Shaping a nanobody against a helix-turn-helix protein

The starting design is a 124-residue nanobody (VHH): DVQLVESGGGLVQPGGSLRLSCAYSGSTSNIFEIDWYRQAPGKERELVAGISINLANGADSTNYADSVKGRFTISRDSAKNTVYLQMNSLKPEDTAVYYCNADSADYDTENDYWGQGTQVTVSS

Its target is a helix-turn-helix protein from Micromonosporaceae: MSSTSVTDVEGLRALAHPARLRILDLLRVHDRLTASECAAQLKLSPKSCSYHLHVLAKQGLVEQGSPLAEDTRQRPWQRRFDEVWMPPPGKTGGADSDNARTDAIGAAARHDLALFLSFLASPEAGSDDWASSTTVHTRTVLMTPAELKAWGEAVEEITRCHVEKASRTRHDGRSPVRLAVRGFAQTAPGTGTAE

Modelled complex:
């Protein structure tokens, strides 16, 4: 399992777009696809997909191979990394960096929600196996920052173990699943400082 | 932003040759595709030829519509920021306005860029 952490402004801006997040997901499921194949799956034009793929490639998140044949624009595309991490929110490197990070994290959250709502509207939401396996939890819990950090680290370790175990075992009947977790302080009404 | 200016169009007899130029300027370092399209009166715009640029190593690859293969050649002079379309063995069916189009990998703009077009007329 290969991973990268995206910390620079241009990389974060590349991740702050729903079409680019959808392309990354598609290439996670399929090892190699041309721009036309991505377009067919995502219901985008081949030109739009090619644009988004090149934006991602400039940031080292995907790579293109040689053309499939001489005198053609068809090229296979693949991810360079299995996982892409974003830094947590905070002030580092000035306003542009902070804004780009917030935008990327926000885009990822909206994308996760869109995928979940799409699942709820799909036949799988009524299936005996996928519906009963779906987890939805929402809680408000009183914690210190240290307690929240410890919880986040524990969740990450559990998730890593399950993902690695699944990747070692190849079974028929696997589908792409979304695992998304967010733990954060609920802000109180008040000043511009965290209270 | 990218600006494109086409030139080199004109009137030519069947079997003749023309060389079109597309000069590109502005934010050019992220351009990954430069294409020639053409549009005959009453017809839809169609792709004629293209150059794809690998942004990692700068290598070019070319492609052509079947109708122009063997007759047209696309090339790029990166020092002059210019793409050429050499059109040989011209036929009346090649009569059209020829447009240059560029795609750029700028994160904040999905729009492609178009030139104003240059007229090519193949007539006796």

All structures and binding outcomes here are computed rather than measured. Residues are numbered sequentially along each chain, not by an antibody scheme.

The binder's CDR3 loop lies across target Lys47 and Tyr51 and reaches target Arg13. In CDR1, Phe32 rests on target Ser50, Tyr51 and His54, while Glu33 and Asp35 form salt bridges with target Arg73. Framework Lys69 pairs with target Asp71.

1. The first trial changes binder asparagine 101 to tyrosine, aspartate 106 to asparagine and tyrosine 107 to aspartate. Asn101 hydrogen-bonds to target Lys47, the other two make backbone hydrogen bonds with target Tyr51, and Tyr107 also touches target Glu10 and Arg13. With these substitutions, the target is predicted to find the binder a looser partner. No reliable pose emerges to show why, and the starting design stays.

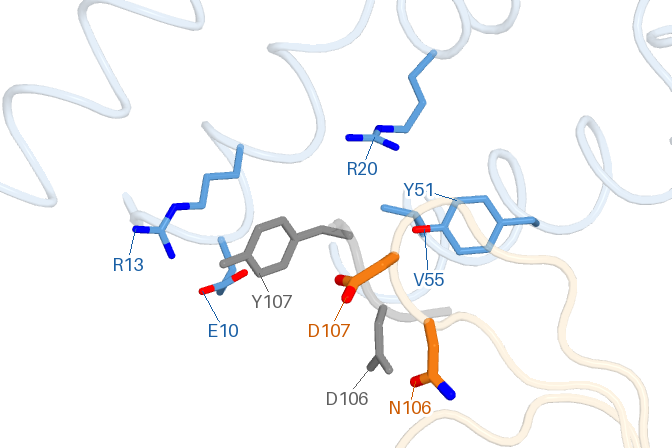
Tyrosine 107 to aspartate and aspartate 106 to asparagine near target Arg13 and Tyr51, with old side chains gray, new ones orange and target residues blue. The close-ups each come from a single predicted structure, whose polar contacts are dashed; only those that persist from model to model count as bonds in the text.

2. Next is threonine 109 to serine, where the binder makes a backbone hydrogen bond with target Tyr51. This seems to help predicted binding, and Ser109 is carried forward. The bond persists, while binder Leu47 and Lys69 gain packing on target Arg73 and Asp71, respectively. Losing a methyl group may let the binder settle closer.

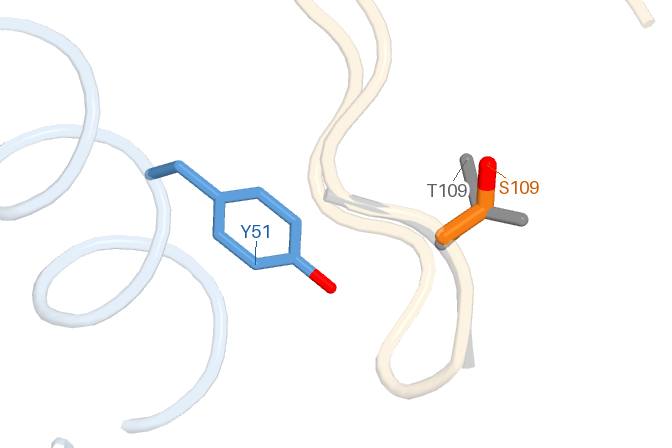
Threonine 109 to serine beside target Tyr51.

3. This trial changes asparagine 54 to serine, alanine 56 to valine and aspartate 106 to threonine. Asn54 grazes target Gln64, Ala56 has no lasting contact, and Asp106 has its backbone bond with target Tyr51. The mutant is expected to bind far less avidly than the best design so far. It cannot be placed confidently, so the cause remains open.

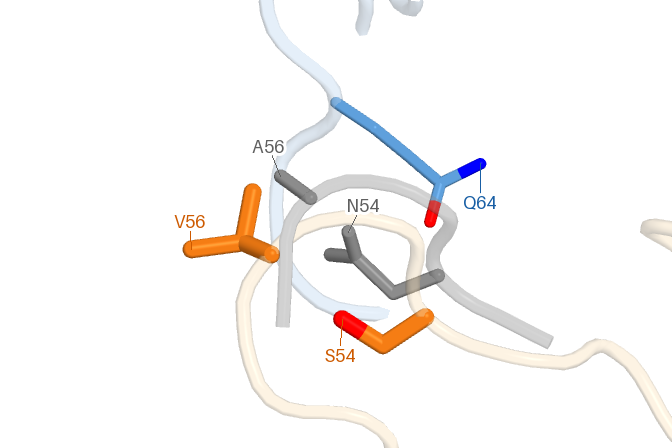
Alanine 56 to valine and asparagine 54 to serine, laid onto the earlier pose with target Gln64.

4. Within CDR3 come aspartate 103 to phenylalanine, aspartate 106 to threonine and tyrosine 107 to aspartate. Asp103 pairs with target Lys47, Asp106 bonds to target Tyr51, and Tyr107 contacts target Arg13, Arg20 and Tyr51. The computed verdict is stabilizing for binding, and all three are kept. The pose shifts: Phe103 lies against target Lys47 and Ser48, Thr106 only brushes target Tyr51, and Asp107 contacts target His17 and forms a salt bridge with target Arg20. Binder Asp35 now pairs with target Lys47, while binder Asn30 and Glu33 release target Lys58 and Arg73. Plausibly the ring covers the lysine's hydrocarbon stem while another acid meets its charge, though no single substitution can take the credit.

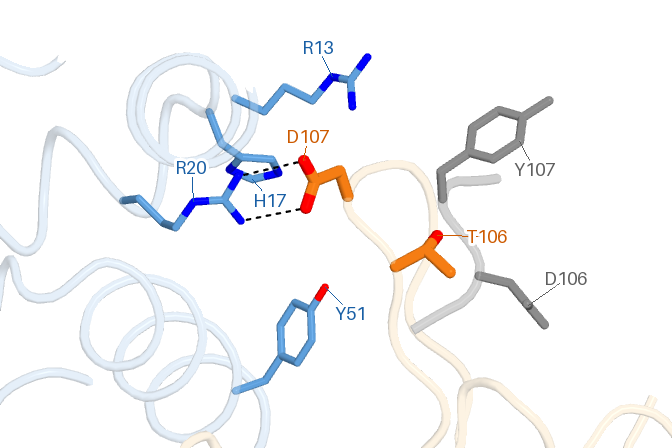
Tyrosine 107 to aspartate and aspartate 106 to threonine near target His17, Arg20 and Tyr51, with the earlier binder laid onto the variant's pose.

5. Here we change asparagine 30 to serine, asparagine 54 to serine and alanine 56 to valine. Only Ala56 has a steady contact, with target Lys58. If these are built in, the modelled partnership is looser. Val56 touches target Ala57 and Lys58, binder Leu55 reaches target Tyr51, and neither serine engages. These added contacts do not explain the loss.

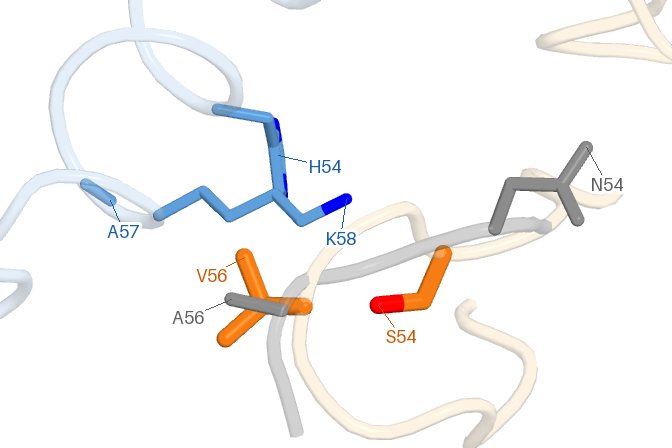
Alanine 56 to valine and asparagine 54 to serine near target His54, Ala57 and Lys58.

6. Asparagine 54 to serine and alanine 56 to valine now accompany asparagine 111 to tyrosine, at another position without a steady contact. The combination seems to hurt predicted binding. Val56 moves to target Ala57, Ser54 grazes target His54, and binder Leu55 meets target Tyr51 and Val55. Tyr111 finds no partner, and again the cause is unclear.

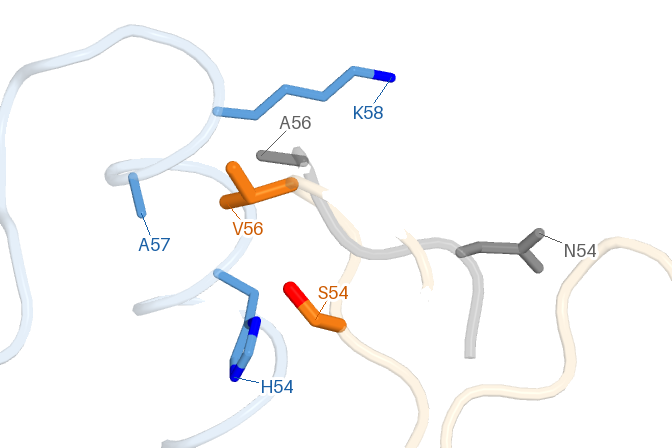
Alanine 56 to valine and asparagine 54 to serine, with target His54, Ala57 and Lys58.

7. Asparagine 54 to serine and alanine 56 to valine next accompany isoleucine 53 to threonine, also without a steady contact. This mutant is expected to bind more avidly than the best design so far, and all three are carried forward. Val56 rests on target Ala57, binder Leu55 meets target Tyr51, binder Glu33 regains target Arg73, and binder Tyr37 hydrogen-bonds to target Lys47. Thr53 stays off the interface and may act through loop shape, but it is never tested alone.

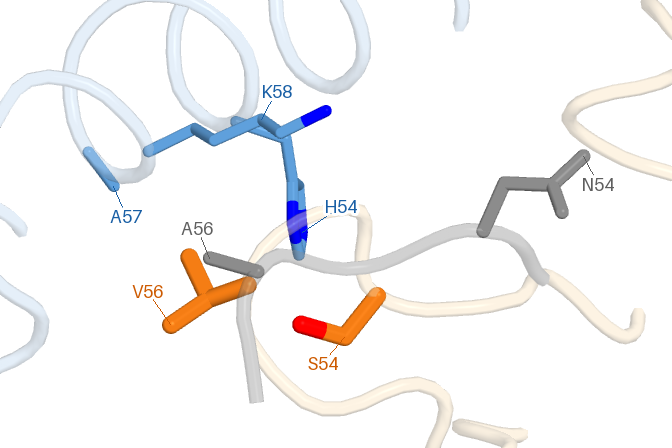
Alanine 56 to valine and asparagine 54 to serine beside target His54, Ala57 and Lys58.

8. Glutamate 33 to arginine alters the residue paired with target Arg73. The prediction is strongly destabilizing for binding. No dependable pose remains, probably because a positive charge now faces another positive charge.

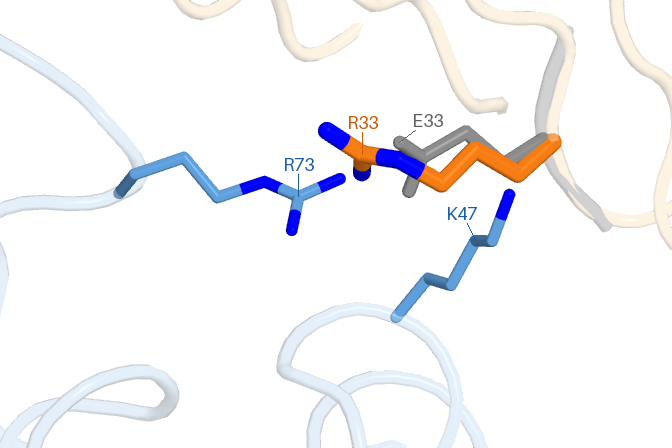
Glutamate 33 to arginine, laid onto the earlier pose with target Lys47 and Arg73.

9. This trial combines phenylalanine 32 to tryptophan, aspartate 107 to serine and aspartate 112 to arginine. Phe32 sits on target Ser50, Tyr51 and His54, and the acids pair with target Arg20 and Lys47, respectively. The target is predicted to find this a far looser partner. The pose is uncertain, but lost salt bridges, repulsion and an oversized ring could each contribute.

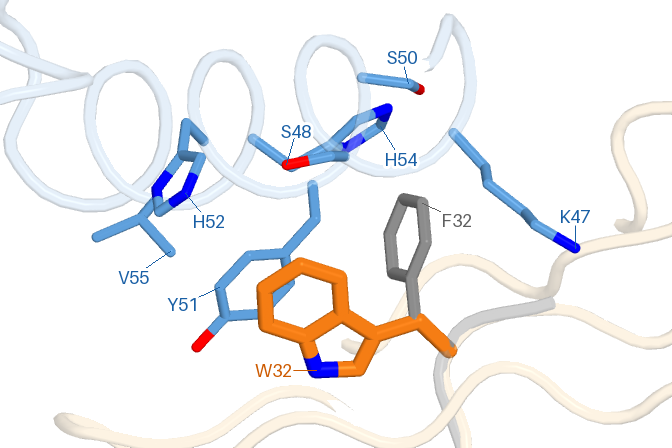
Phenylalanine 32 to tryptophan, laid onto the earlier pose with target Ser50, Tyr51 and His54.

10. Phenylalanine 103 to aspartate returns the starting residue to the position covering target Lys47 and Ser48. It seems to hurt predicted binding greatly, leaving no trustworthy pose. Aspartate formed a salt bridge here earlier, so context matters. With binder Asp35 and Asp112 now around that lysine, a third acid may crowd like charges while giving up the ring's packing.

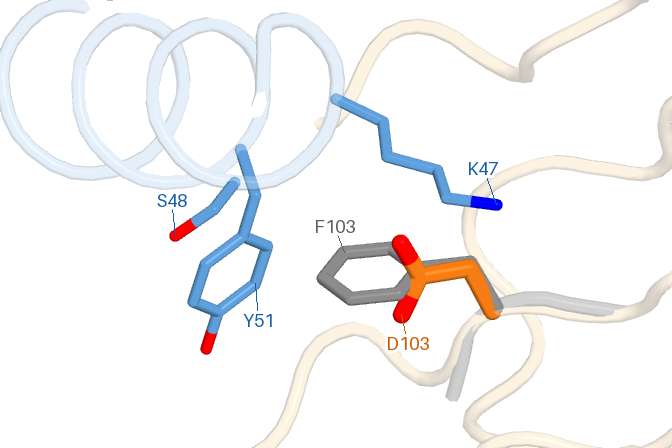
Phenylalanine 103 to aspartate, laid onto the earlier pose with target Lys47 and Ser48.

11. Next come serine 54 to leucine, phenylalanine 103 to glutamine and alanine 105 to glutamate. Ser54 grazes target His54, Phe103 covers target Lys47 and Ser48, and Ala105 touches target Tyr51. The mutant is expected to bind far less avidly. It has no settled placement, perhaps because polar groups replace two nonpolar contacts.

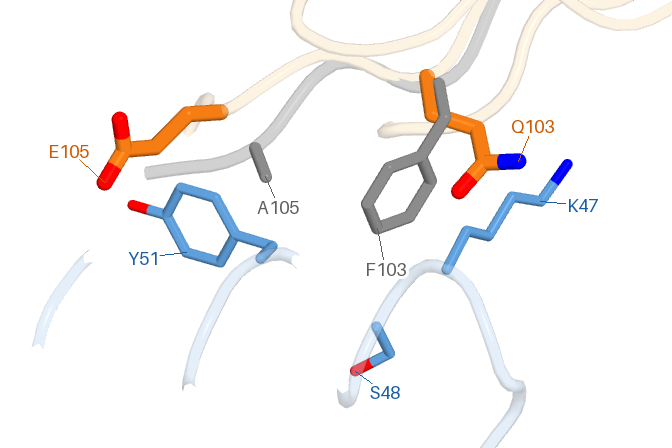
Phenylalanine 103 to glutamine and alanine 105 to glutamate, laid onto the earlier pose with target Lys47 and Tyr51.

12. Phenylalanine 32 to leucine, leucine 55 to threonine and alanine 105 to leucine alter three residues surrounding target Tyr51. The computed verdict is strongly destabilizing. Without a reliable pose, we can only suspect that the fit around that ring is spoiled.

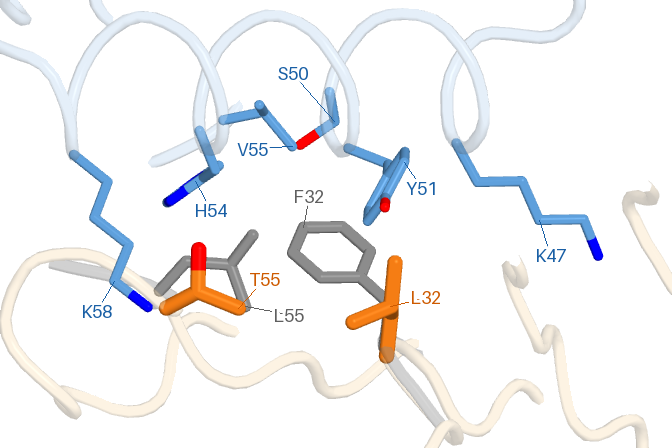
Phenylalanine 32 to leucine and leucine 55 to threonine, laid onto the earlier pose with target Tyr51, His54 and Val55.

13. Glutamate 33 to glutamine puts an amide in place of the acid facing target Arg73. If it is built in, the target is predicted to find a looser partner. Gln33 leans on target Lys47, binder Tyr37 loses its bond to that lysine, and binder Lys69 approaches the similarly charged target Arg73. Since size hardly changes, the negative charge probably matters, consistent with arginine's larger penalty.

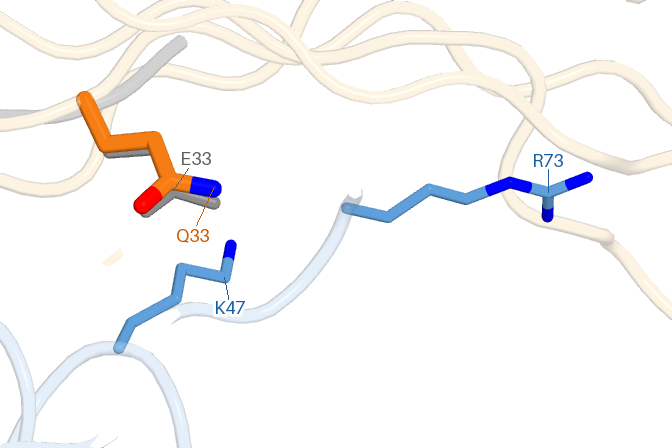
Glutamate 33 to glutamine near target Lys47 and Arg73.

14. We now change aspartate 35 to phenylalanine, serine 54 to arginine and phenylalanine 103 to leucine. Asp35 and Phe103 both engage target Lys47, and Ser54 brushes target His54. Together they seem to hurt modelled binding badly. No clear pose results, possibly because the lysine loses both an acid and its aromatic cover.

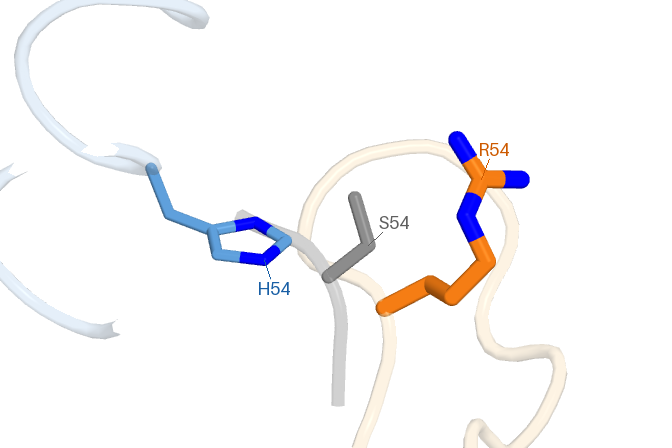
Serine 54 to arginine, laid onto the earlier pose with target His54.

15. This trial changes glutamate 33 to glutamine, serine 54 to threonine and glutamate 110 to serine. Glu33 pairs with target Arg73, Ser54 grazes target His54, and Glu110 hydrogen-bonds to target Ser48 and His52. The mutant is predicted to bind far less avidly. Thr54 packs against target His54, but Gln33 disengages and Ser110 scarcely reaches target Ser48. The loss exceeds that of Gln33 alone, perhaps because serine is too short to keep Glu110's bonds.

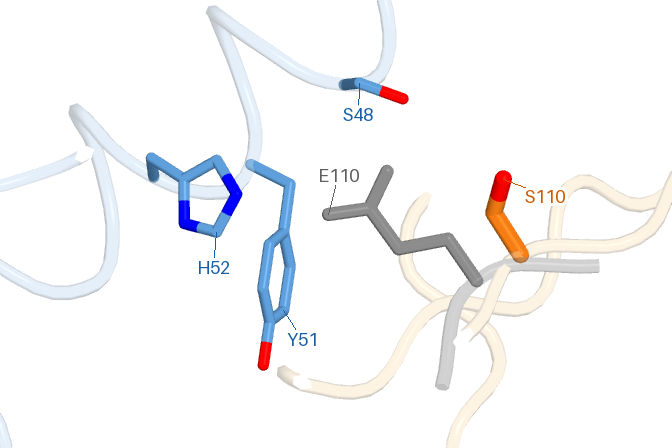
Glutamate 110 to serine near target Ser48, Tyr51 and His52.

16. Phenylalanine 103 to glutamate, alanine 105 to valine and glutamate 110 to tyrosine alter the surface facing target Lys47, Ser48, Tyr51 and His52. The prediction is strongly destabilizing, with no convincing pose. An acid at 103 may repeat aspartate's problem, though the two bulkier residues could also interfere.

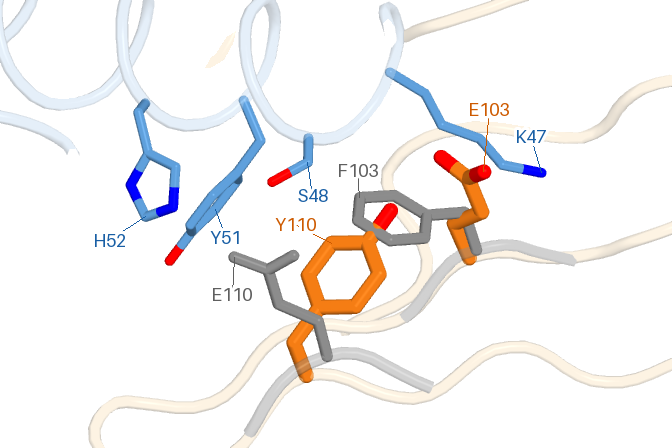
Glutamate 110 to tyrosine and phenylalanine 103 to glutamate, laid onto the earlier pose with target Lys47, Ser48 and His52.

17. Serine 52 to aspartate changes a CDR2 residue with no lasting target contact. With it, the target is expected to find a much looser partner. Asp52 skims target His54, while binder Leu55 loses its packing on target Tyr51, His54 and Val55. The charge may rearrange the loop and pull that leucine away.

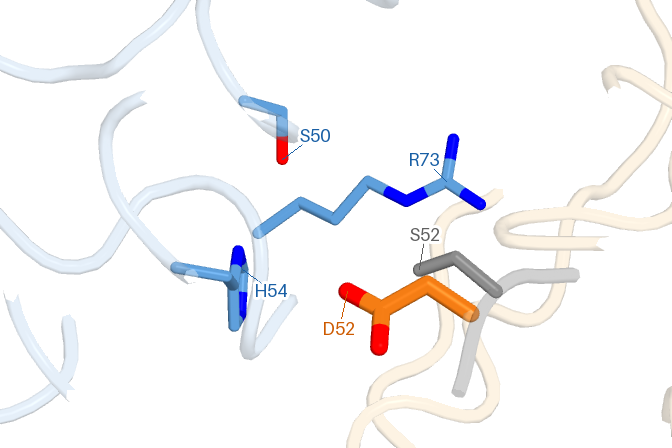
Serine 52 to aspartate near target Ser50, His54 and Arg73.

18. Phenylalanine 103 to leucine, alanine 105 to glycine and glutamate 110 to valine revisit the contacts with target Lys47, Ser48, Tyr51 and His52. They seem to hurt predicted binding severely. The pose is unresolved, but reduced packing and lost hydrogen bonds are plausible causes.

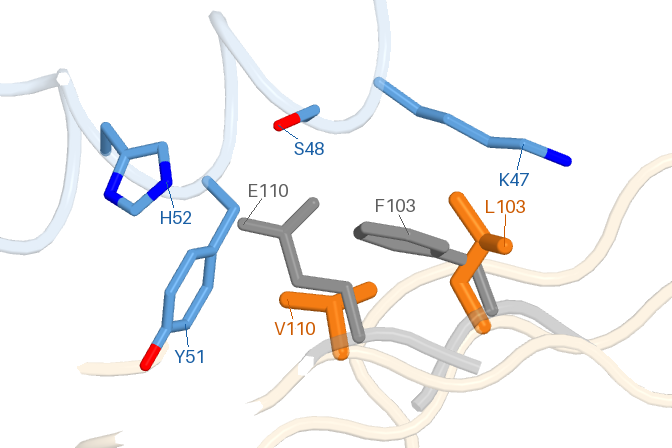
Glutamate 110 to valine and phenylalanine 103 to leucine, laid onto the earlier pose with target Lys47, Ser48 and His52.

The overall best design comes from trial 7: DVQLVESGGGLVQPGGSLRLSCAYSGSTSNIFEIDWYRQAPGKERELVAGISTSLVNGADSTNYADSVKGRFTISRDSAKNTVYLQMNSLKPEDTAVYYCNAFSATDDSENDYWGQGTQVTVSS

It carries Thr53, Ser54, Val56, Phe103, Thr106, Asp107 and Ser109. It is predicted to bind far better than the start, with a confidently modelled interface.

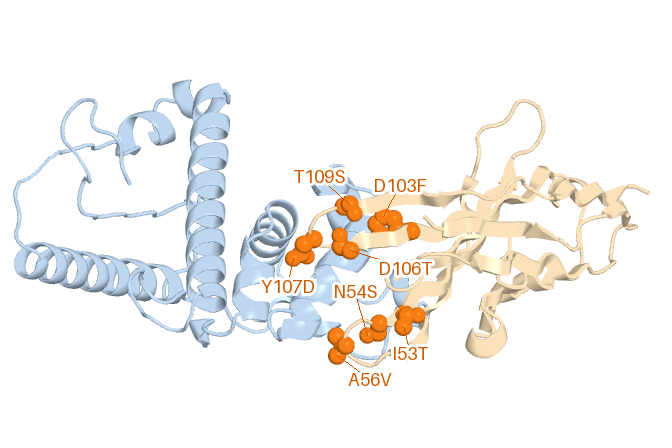
The final complex, with the target pale blue, the binder pale orange and side chains that differ from the start as orange spheres.

The predictions favor acids facing the target's positive charges: binder Glu33 at target Arg73, Asp35 and Asp112 at target Lys47, and Asp107 at target Arg20. They also favor binder Phe103 over target Lys47 and Ser48, nonpolar Phe32, Leu55 and Ala105 around target Tyr51, and a long hydrogen-bonding Glu110 reaching target Ser48 and His52.

Single substitutions support binder Glu33, Phe103, Ser52 and Ser109, while the other preferences rest on contacts and combined changes. In this pose, the predictions argue against removing or reversing the charge at binder position 33, placing an acid at 52 or 103, or reshaping several contacts around target Tyr51 at once.